Binder design against a Flavobacteriaceae single-stranded DNA-binding protein

Our target is a single-stranded DNA-binding protein from Flavobacteriaceae. The site we are looking at is made mostly of β-strands, with a few loop residues alongside.

Here is the target sequence: MGNTPEITNLESSKKVARLSLATNDHYRNQKGESVQDTQWHSLVAWNKQAELIENYVPKGKEIAIEGKLISRSYEDKEGNKRYVTEILVSEILLLGSKD

And here is our starting minibinder, 75 residues long: GPPLFLPPNSPDGRVFIFTERISLPVVLHDGTIYFRARGRIRRFPLRSRSTSPRDRLREVYRQAQEIAASLRLDQ

The predicted pose of the binder on its target:
Amino acid sequence: MGNTPEITNLESSKKVARLSLATNDHYRNQKGESVQDTQWHSLVAWNKQAELIENYVPKGKEIAIEGKLISRSYEDKEGNKRYVTEILVSEILLLGSKD
Amino acid sequence: GPPLFLPPNSPDGRVFIFTERISLPVVLHDGTIYFRARGRIRRFPLRSRSTSPRDRLREVYRQAQEIAASLRLDQ
């Protein structure tokens, strides 16, 4: 479950990949109702990990990732400072139904 | 927004995201695996530590799957 990765080639042969992955927590609450708690995670990968994502992680590919939380800020069009939390990818494991 | 269940600020915190079998975020912090299941945060010590980052990711994934199965989260 995920978006198509966005690949950007930067100066000095740097490469960055950005993608979003969803996770789902499925359970029954106290009333017996089925609940799906879906969370979206923003991932950023550089260079070798970005190449791996570009070459082997199309939309919908099943993966396991390890990363570190990072925070960044930006100004929106109205001049307000906004904060986003992203996962800086350090390792990727390709998952497959047949492997 | 910030991750749902991360432990307090720590420079050594690691986040694992799995998109197959157990579609749950998993956090490794100070040798402890954290994840949210059935509305509660679960904590388990990582049973072994590998010197290889890829082997560590594989082991965390395997252990998380075992825990999820014992809790019947894959249904």

Every structure, and every gain, loss or tie in binding, is a computed estimate rather than a measurement.

At the start, the binder's first strand forms backbone hydrogen bonds with target Ile63, Ile65 and Gly67. The following loop meets target Ala22 and Asn24, and a helix lies against target Glu91, Leu93 and Leu95. Each design is made from the best one so far, which we call the current lead.

We begin with R14E and V15S together. Judged against the starting design, the predicted hold on the target is looser, so neither is kept. In the binder's first strand, Arg14 forms a salt bridge with target Glu66, and Val15 rests on target Leu69. The edited binder cannot be placed reliably, so its contacts are unknown. Repulsion between glutamates is plausible, but either edit could be responsible.

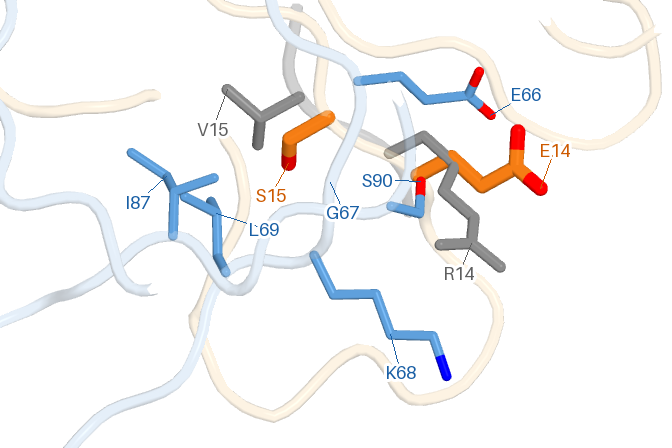
R14E and V15S near target Glu66, Gly67 and Leu69, with old side chains in gray, new ones in orange and target residues in blue. In every panel, a dashed line is a polar contact in that particular model; the description keeps to bonds found in a majority of the models.

Next comes I17F, which seems inconsequential for predicted binding, and isoleucine stays. Binder Ile17, midway along the strand, sits among target Leu21, His41, Ile65 and Ile87. Phenylalanine keeps the backbone hydrogen bond but trades packing against target Ile65 for Leu43. This largely hydrophobic patch apparently accepts either side chain.

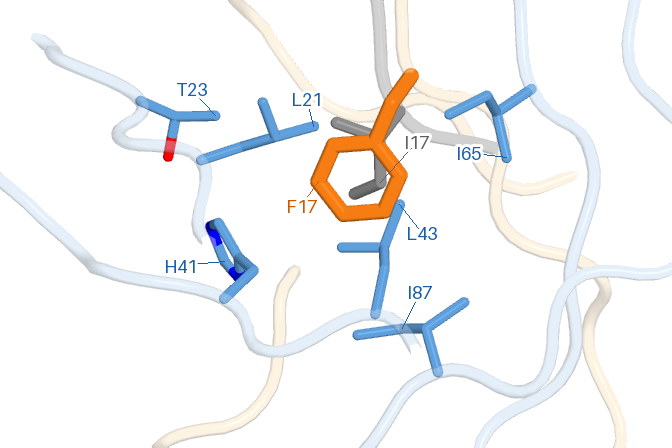
I17F among target Leu21, His41, Leu43, Ile65 and Ile87.

Given S23N, the design is expected to surpass the current lead in binding, and we carry the edit forward. In the binder's loop, Ser23 already hydrogen-bonds to the backbone of target Ala22 and Asn24. Asparagine preserves those bonds, adds another to Asn24, and touches target Met1 and Thr23. Its longer reach and amide group probably suit this polar stretch.

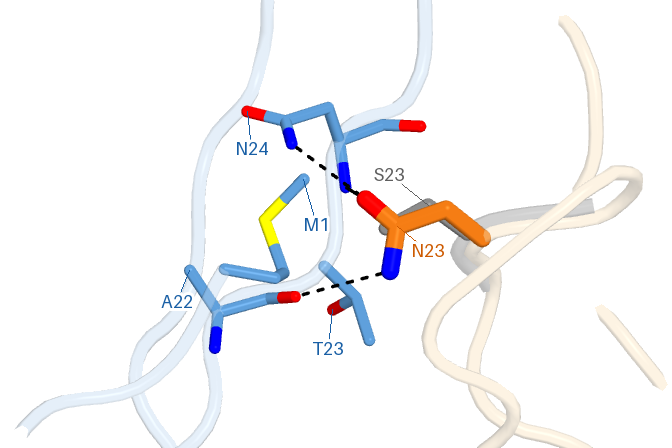
S23N beside target Met1, Ala22, Thr23 and Asn24.

The E20L design is predicted to bind more weakly than the current lead, so we set it aside. Binder Glu20, in the same loop, lies against target Glu62 and Leu95. Leucine removes a close approach of negative charges but finds no lasting contact, and binder Arg14, Ile17 and Thr19 each lose an interaction. Here those losses may outweigh any electrostatic relief.

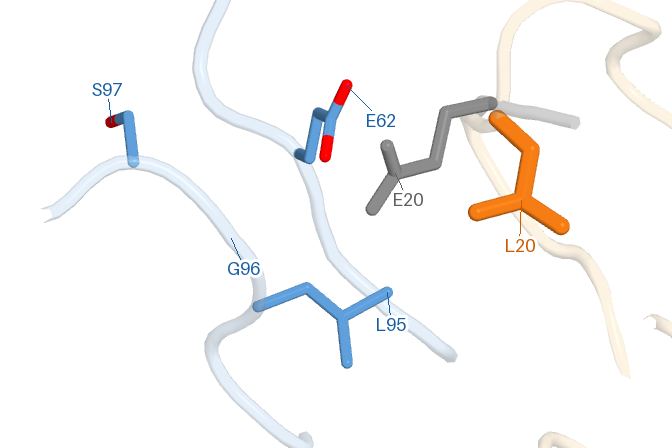
E20L near target Glu62 and Leu95.

With F16Q, the modelled hold is looser than the current lead's, and phenylalanine remains. Either side chain reaches from the first strand to target Glu66, but with glutamine, binder Ile17 and Thr19 lose touch with target Thr23 and Met1, respectively. The ring may help seat the strand.

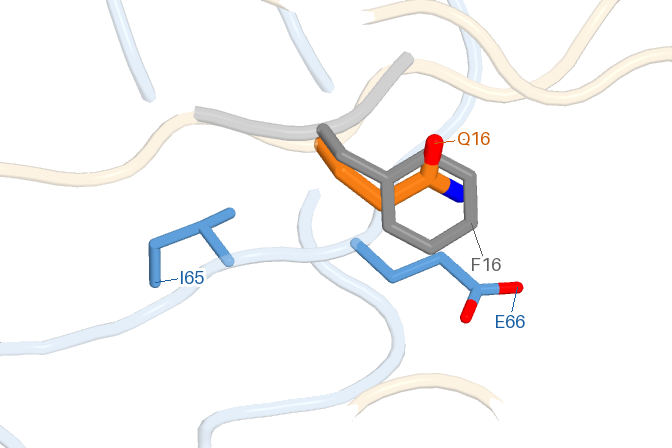
F16Q beside target Ile65 and Glu66.

Placed in the current lead, V15Y appears favorable to predicted binding, and it is kept. Like valine, tyrosine bonds to the backbone of target Gly67 and leans on target Leu69. The gains come farther along: binder Thr19 hydrogen-bonds to the backbone of target Lys61, and binder Arg21 forms a salt bridge with target Glu62. Perhaps the larger side chain adjusts how the strand lies.

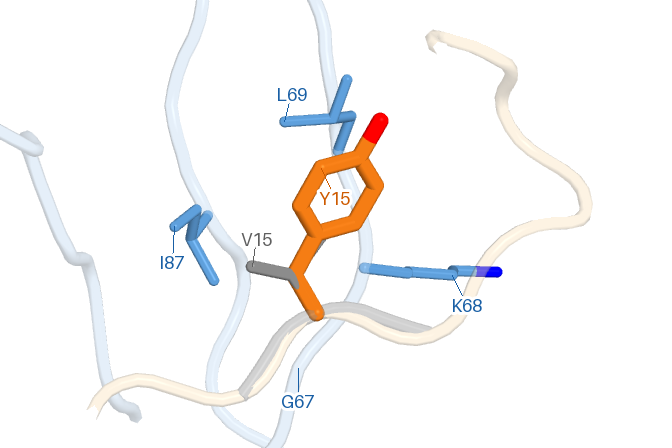
V15Y near target Gly67, Lys68, Leu69 and Ile87.

With R14V, we expect binding to fall short of the current lead's, so arginine stays. The salt bridge to target Glu66 disappears and the binder shifts. Its Val14 takes over the contacts with target Gly67 and Leu69, while its Tyr15 moves to target Glu66. This suggests that arginine helps keep the paired strands aligned.

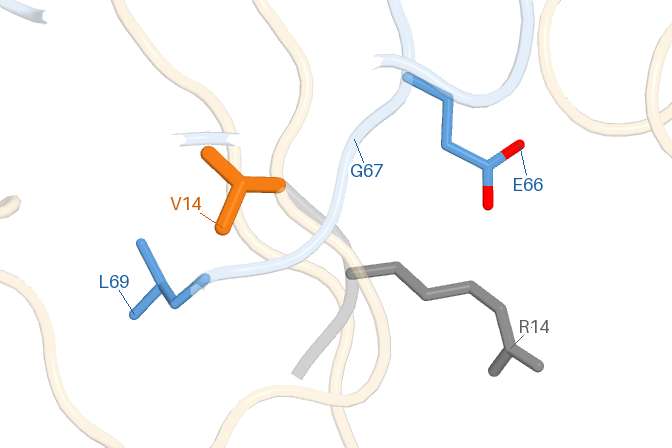
R14V near target Glu66, Gly67 and Leu69.

F16L is predicted to give much weaker binding than the current lead, and it is dropped. Leucine still touches target Glu66, as phenylalanine does, but binder Thr19 and Asn23 lose hydrogen bonds to the backbone of target Lys61 and Asn24. Taken with the glutamine result, this suggests that a flat ring matters more here than hydrophobicity alone.

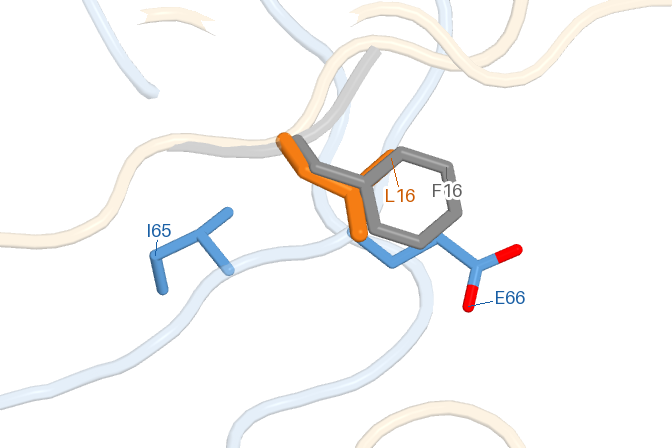
F16L beside target Ile65 and Glu66.

Now take F18Q. Against the current lead, its computed hold is far looser, and we leave it behind. Binder Phe18, also in the first strand, covers target Ala64, whose small side chain leaves room for a ring. Losing that hydrophobic cover is a likely cost, though the glutamine design yields no trustworthy arrangement to inspect.

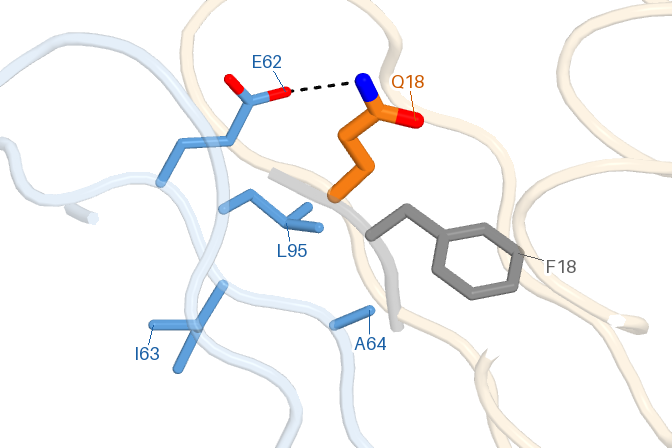
F18Q near target Glu62, Ala64 and Leu95.

Together, F16H and E20Q seem strongly unfavorable to predicted binding, and neither is kept. Binder residue 16 moves from target Glu66 to the backbone of Gly67, and binder residue 20 from target Glu62 to Ile63 and Leu21. The strand appears to have slipped, with binder Ile17 leaving target Leu21 and Ile87. We cannot assign that to either edit alone.

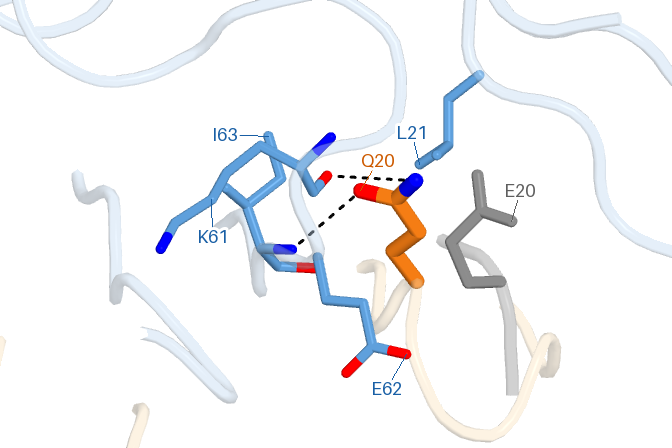
E20Q near target Leu21, Glu62 and Ile63, with the old binder laid onto the new pose.

Given E20Y, the design is expected to fall far short of the current lead in binding, so the lead stands. Tyrosine lies against target Glu62, as glutamate does, but neighboring binder Arg21 loses its packing and salt bridge there. Binder Tyr15 gains contacts with target His41 and Ile87, apparently without compensating. The bulky ring may disturb the loop.

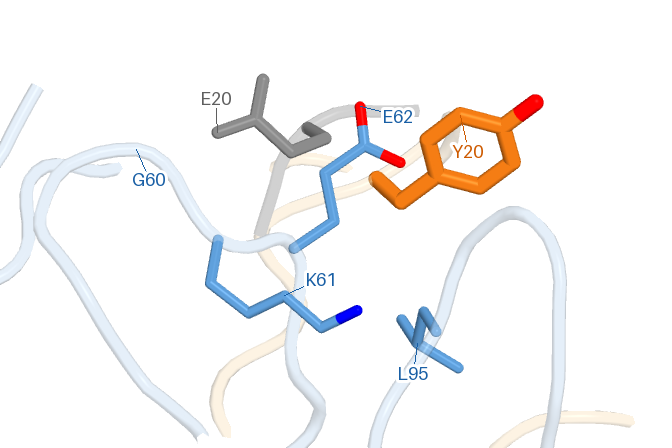
E20Y near target Lys61, Glu62 and Leu95.

The design with N23D and Y61R is predicted to bind far more weakly than the current lead, and both edits are discarded. In the binder's loop, aspartate keeps asparagine's bonds to target Asn24 but loses the one to Ala22. On the helix, arginine keeps tyrosine's contact with target Leu95 but loses its hydrogen bond to target Glu62. This pair alone cannot tell us which matters more.

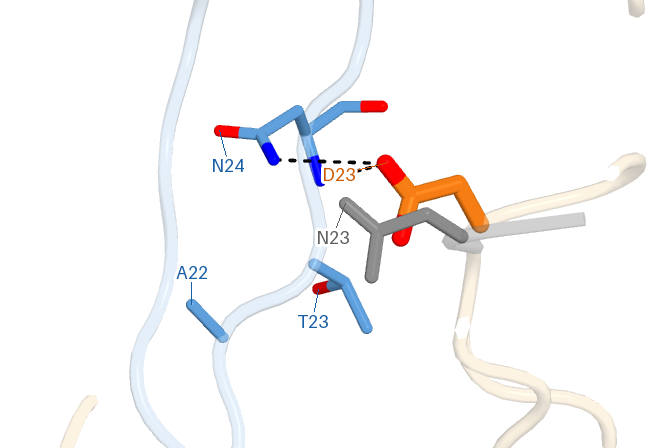
N23D beside target Ala22, Thr23 and Asn24.

With Y61R by itself, the predicted hold is again far looser than the current lead's, and tyrosine stays. Arginine still reaches target Leu95, but target Glu62 loses both the tyrosine's hydrogen bond and its salt bridge with binder Arg21. A rigid ring with a polar tip probably suits this spot better. This edit is enough for a large loss, which leaves the effect of N23D unresolved.

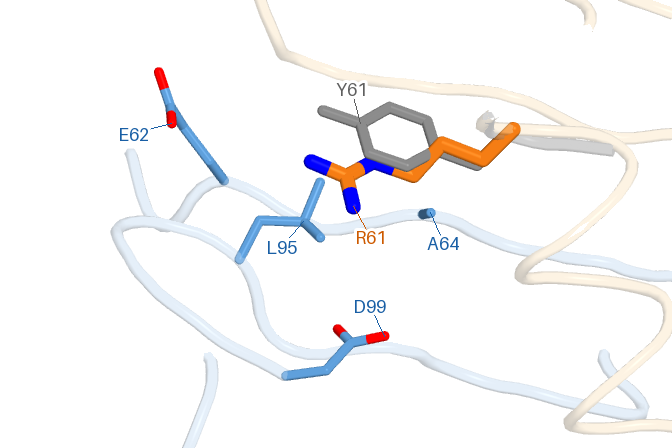
Y61R near target Glu62, Ala64 and Leu95.

L4M and G13A, placed together in the current lead, appear favorable to computed binding, and both go forward. Both sit in binder loops. Where Leu4 hydrogen-bonds through its backbone to target Gln39, methionine instead settles against target Leu69. Binder residue 13 only grazes target Gly67 and Lys68, before and after. Hydrophobic contact or a stiffer loop could help, but neither edit is tested alone.

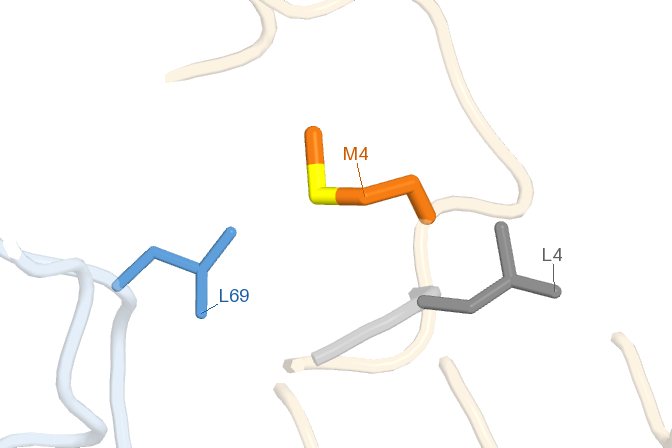
L4M near target Leu69, with the old binder laid onto the new pose.

Given E20G and P25A, binding is expected to surpass the current lead's, and we keep the pair. Glycine gives up most of glutamate's contact with target Gly60 and Glu62. In the binder's second strand, alanine only brushes target Thr23 and His41, where proline rests against them. Other contacts vanish too, including binder Met4 on target Leu69, so the contacts do not explain this gain.

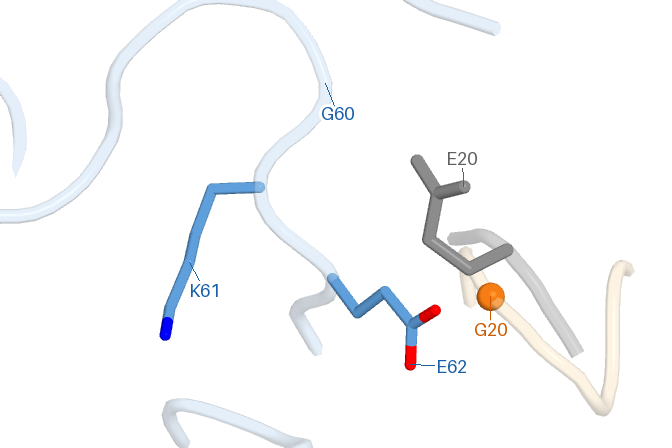
E20G near target Gly60, Lys61 and Glu62.

The design with F16Y and P53Y is predicted to bind on par with the current lead, which stays. Binder Tyr16 keeps a ring against target Glu66 and adds a hydrogen bond to it, while binder Arg14 loses its salt bridge there. On the helix, Tyr53 hardly reaches target Glu91, which proline contacts. These changes may offset one another.

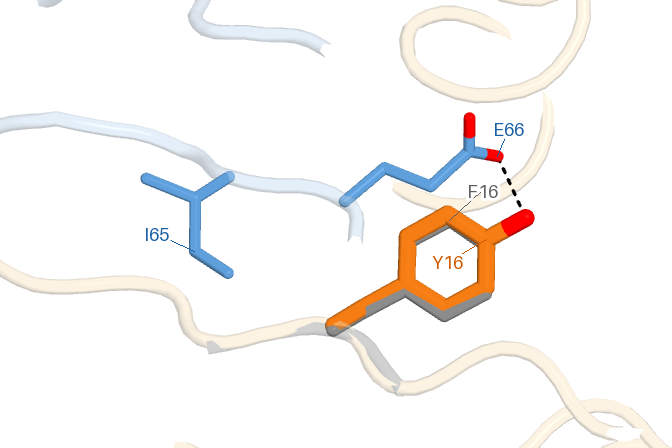
F16Y beside target Ile65 and Glu66.

With G20L and P53I, the modelled hold is neither firmer nor looser than the current lead's, and neither is adopted. Leucine meets target Glu62 more fully than glycine does, and binder Arg21 regains its salt bridge there. Meanwhile, isoleucine loses proline's contact with target Glu91, and binder Asn23 gives up some hydrogen bonds. Again, gains and losses may cancel.

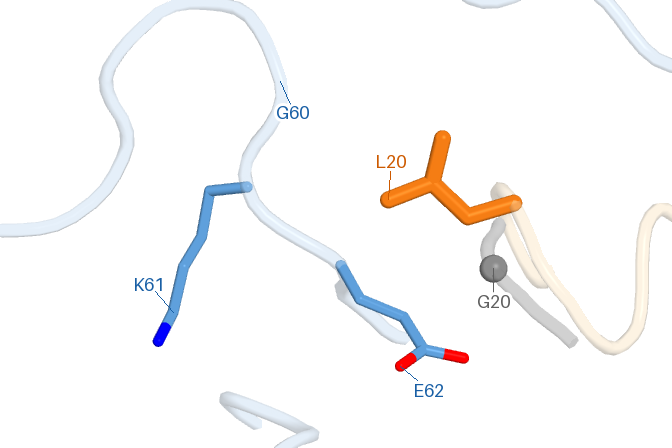
G20L near target Gly60, Lys61 and Glu62.

The best design overall therefore carries L4M, G13A, V15Y, E20G, S23N and P25A. It is predicted to bind far better than the starting design, and its interface is modelled with confidence.

Here is its sequence: GPPMFLPPNSPDARYFIFTGRINLAVVLHDGTIYFRARGRIRRFPLRSRSTSPRDRLREVYRQAQEIAASLRLDQ

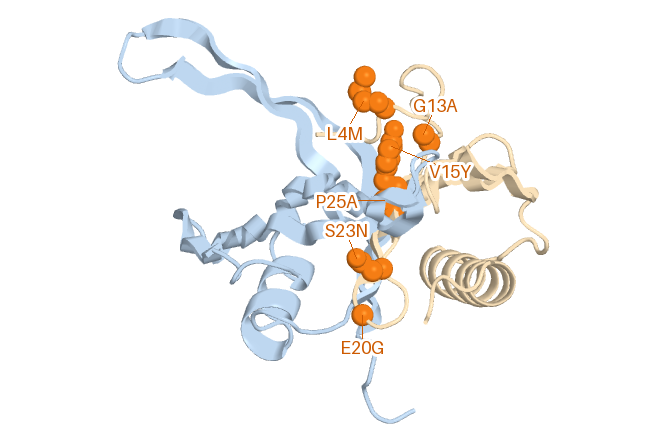
The final complex, with the target in pale blue, the binder in pale orange and side chains that differ from the start as orange spheres.

So what does this target want? The predictions favor a binder strand paired with target Ile63, Ile65 and Gly67. Along that strand, they favor Arg14 near target Glu66, Tyr15 on target Leu69, phenylalanine or possibly tyrosine at 16, isoleucine or phenylalanine at 17 for the hydrophobic patch, and Phe18 over target Ala64. Beyond it, they favor binder Asn23 bonding to target Ala22 and Asn24, and binder Tyr61 against target Leu95. Binder Thr19, Arg56 and Leu57 also carry the interface, though no edit tests them.

The predictions argue against valine at binder position 14, glutamine or leucine at 16, glutamine at 18, tyrosine at 20 and arginine at 61. Glycine at 20 is favored in company with alanine at 25, as is methionine at 4 with alanine at 13. More broadly, they disfavor edits that slide the binder's strand along the target, even when the new side chain finds contacts of its own.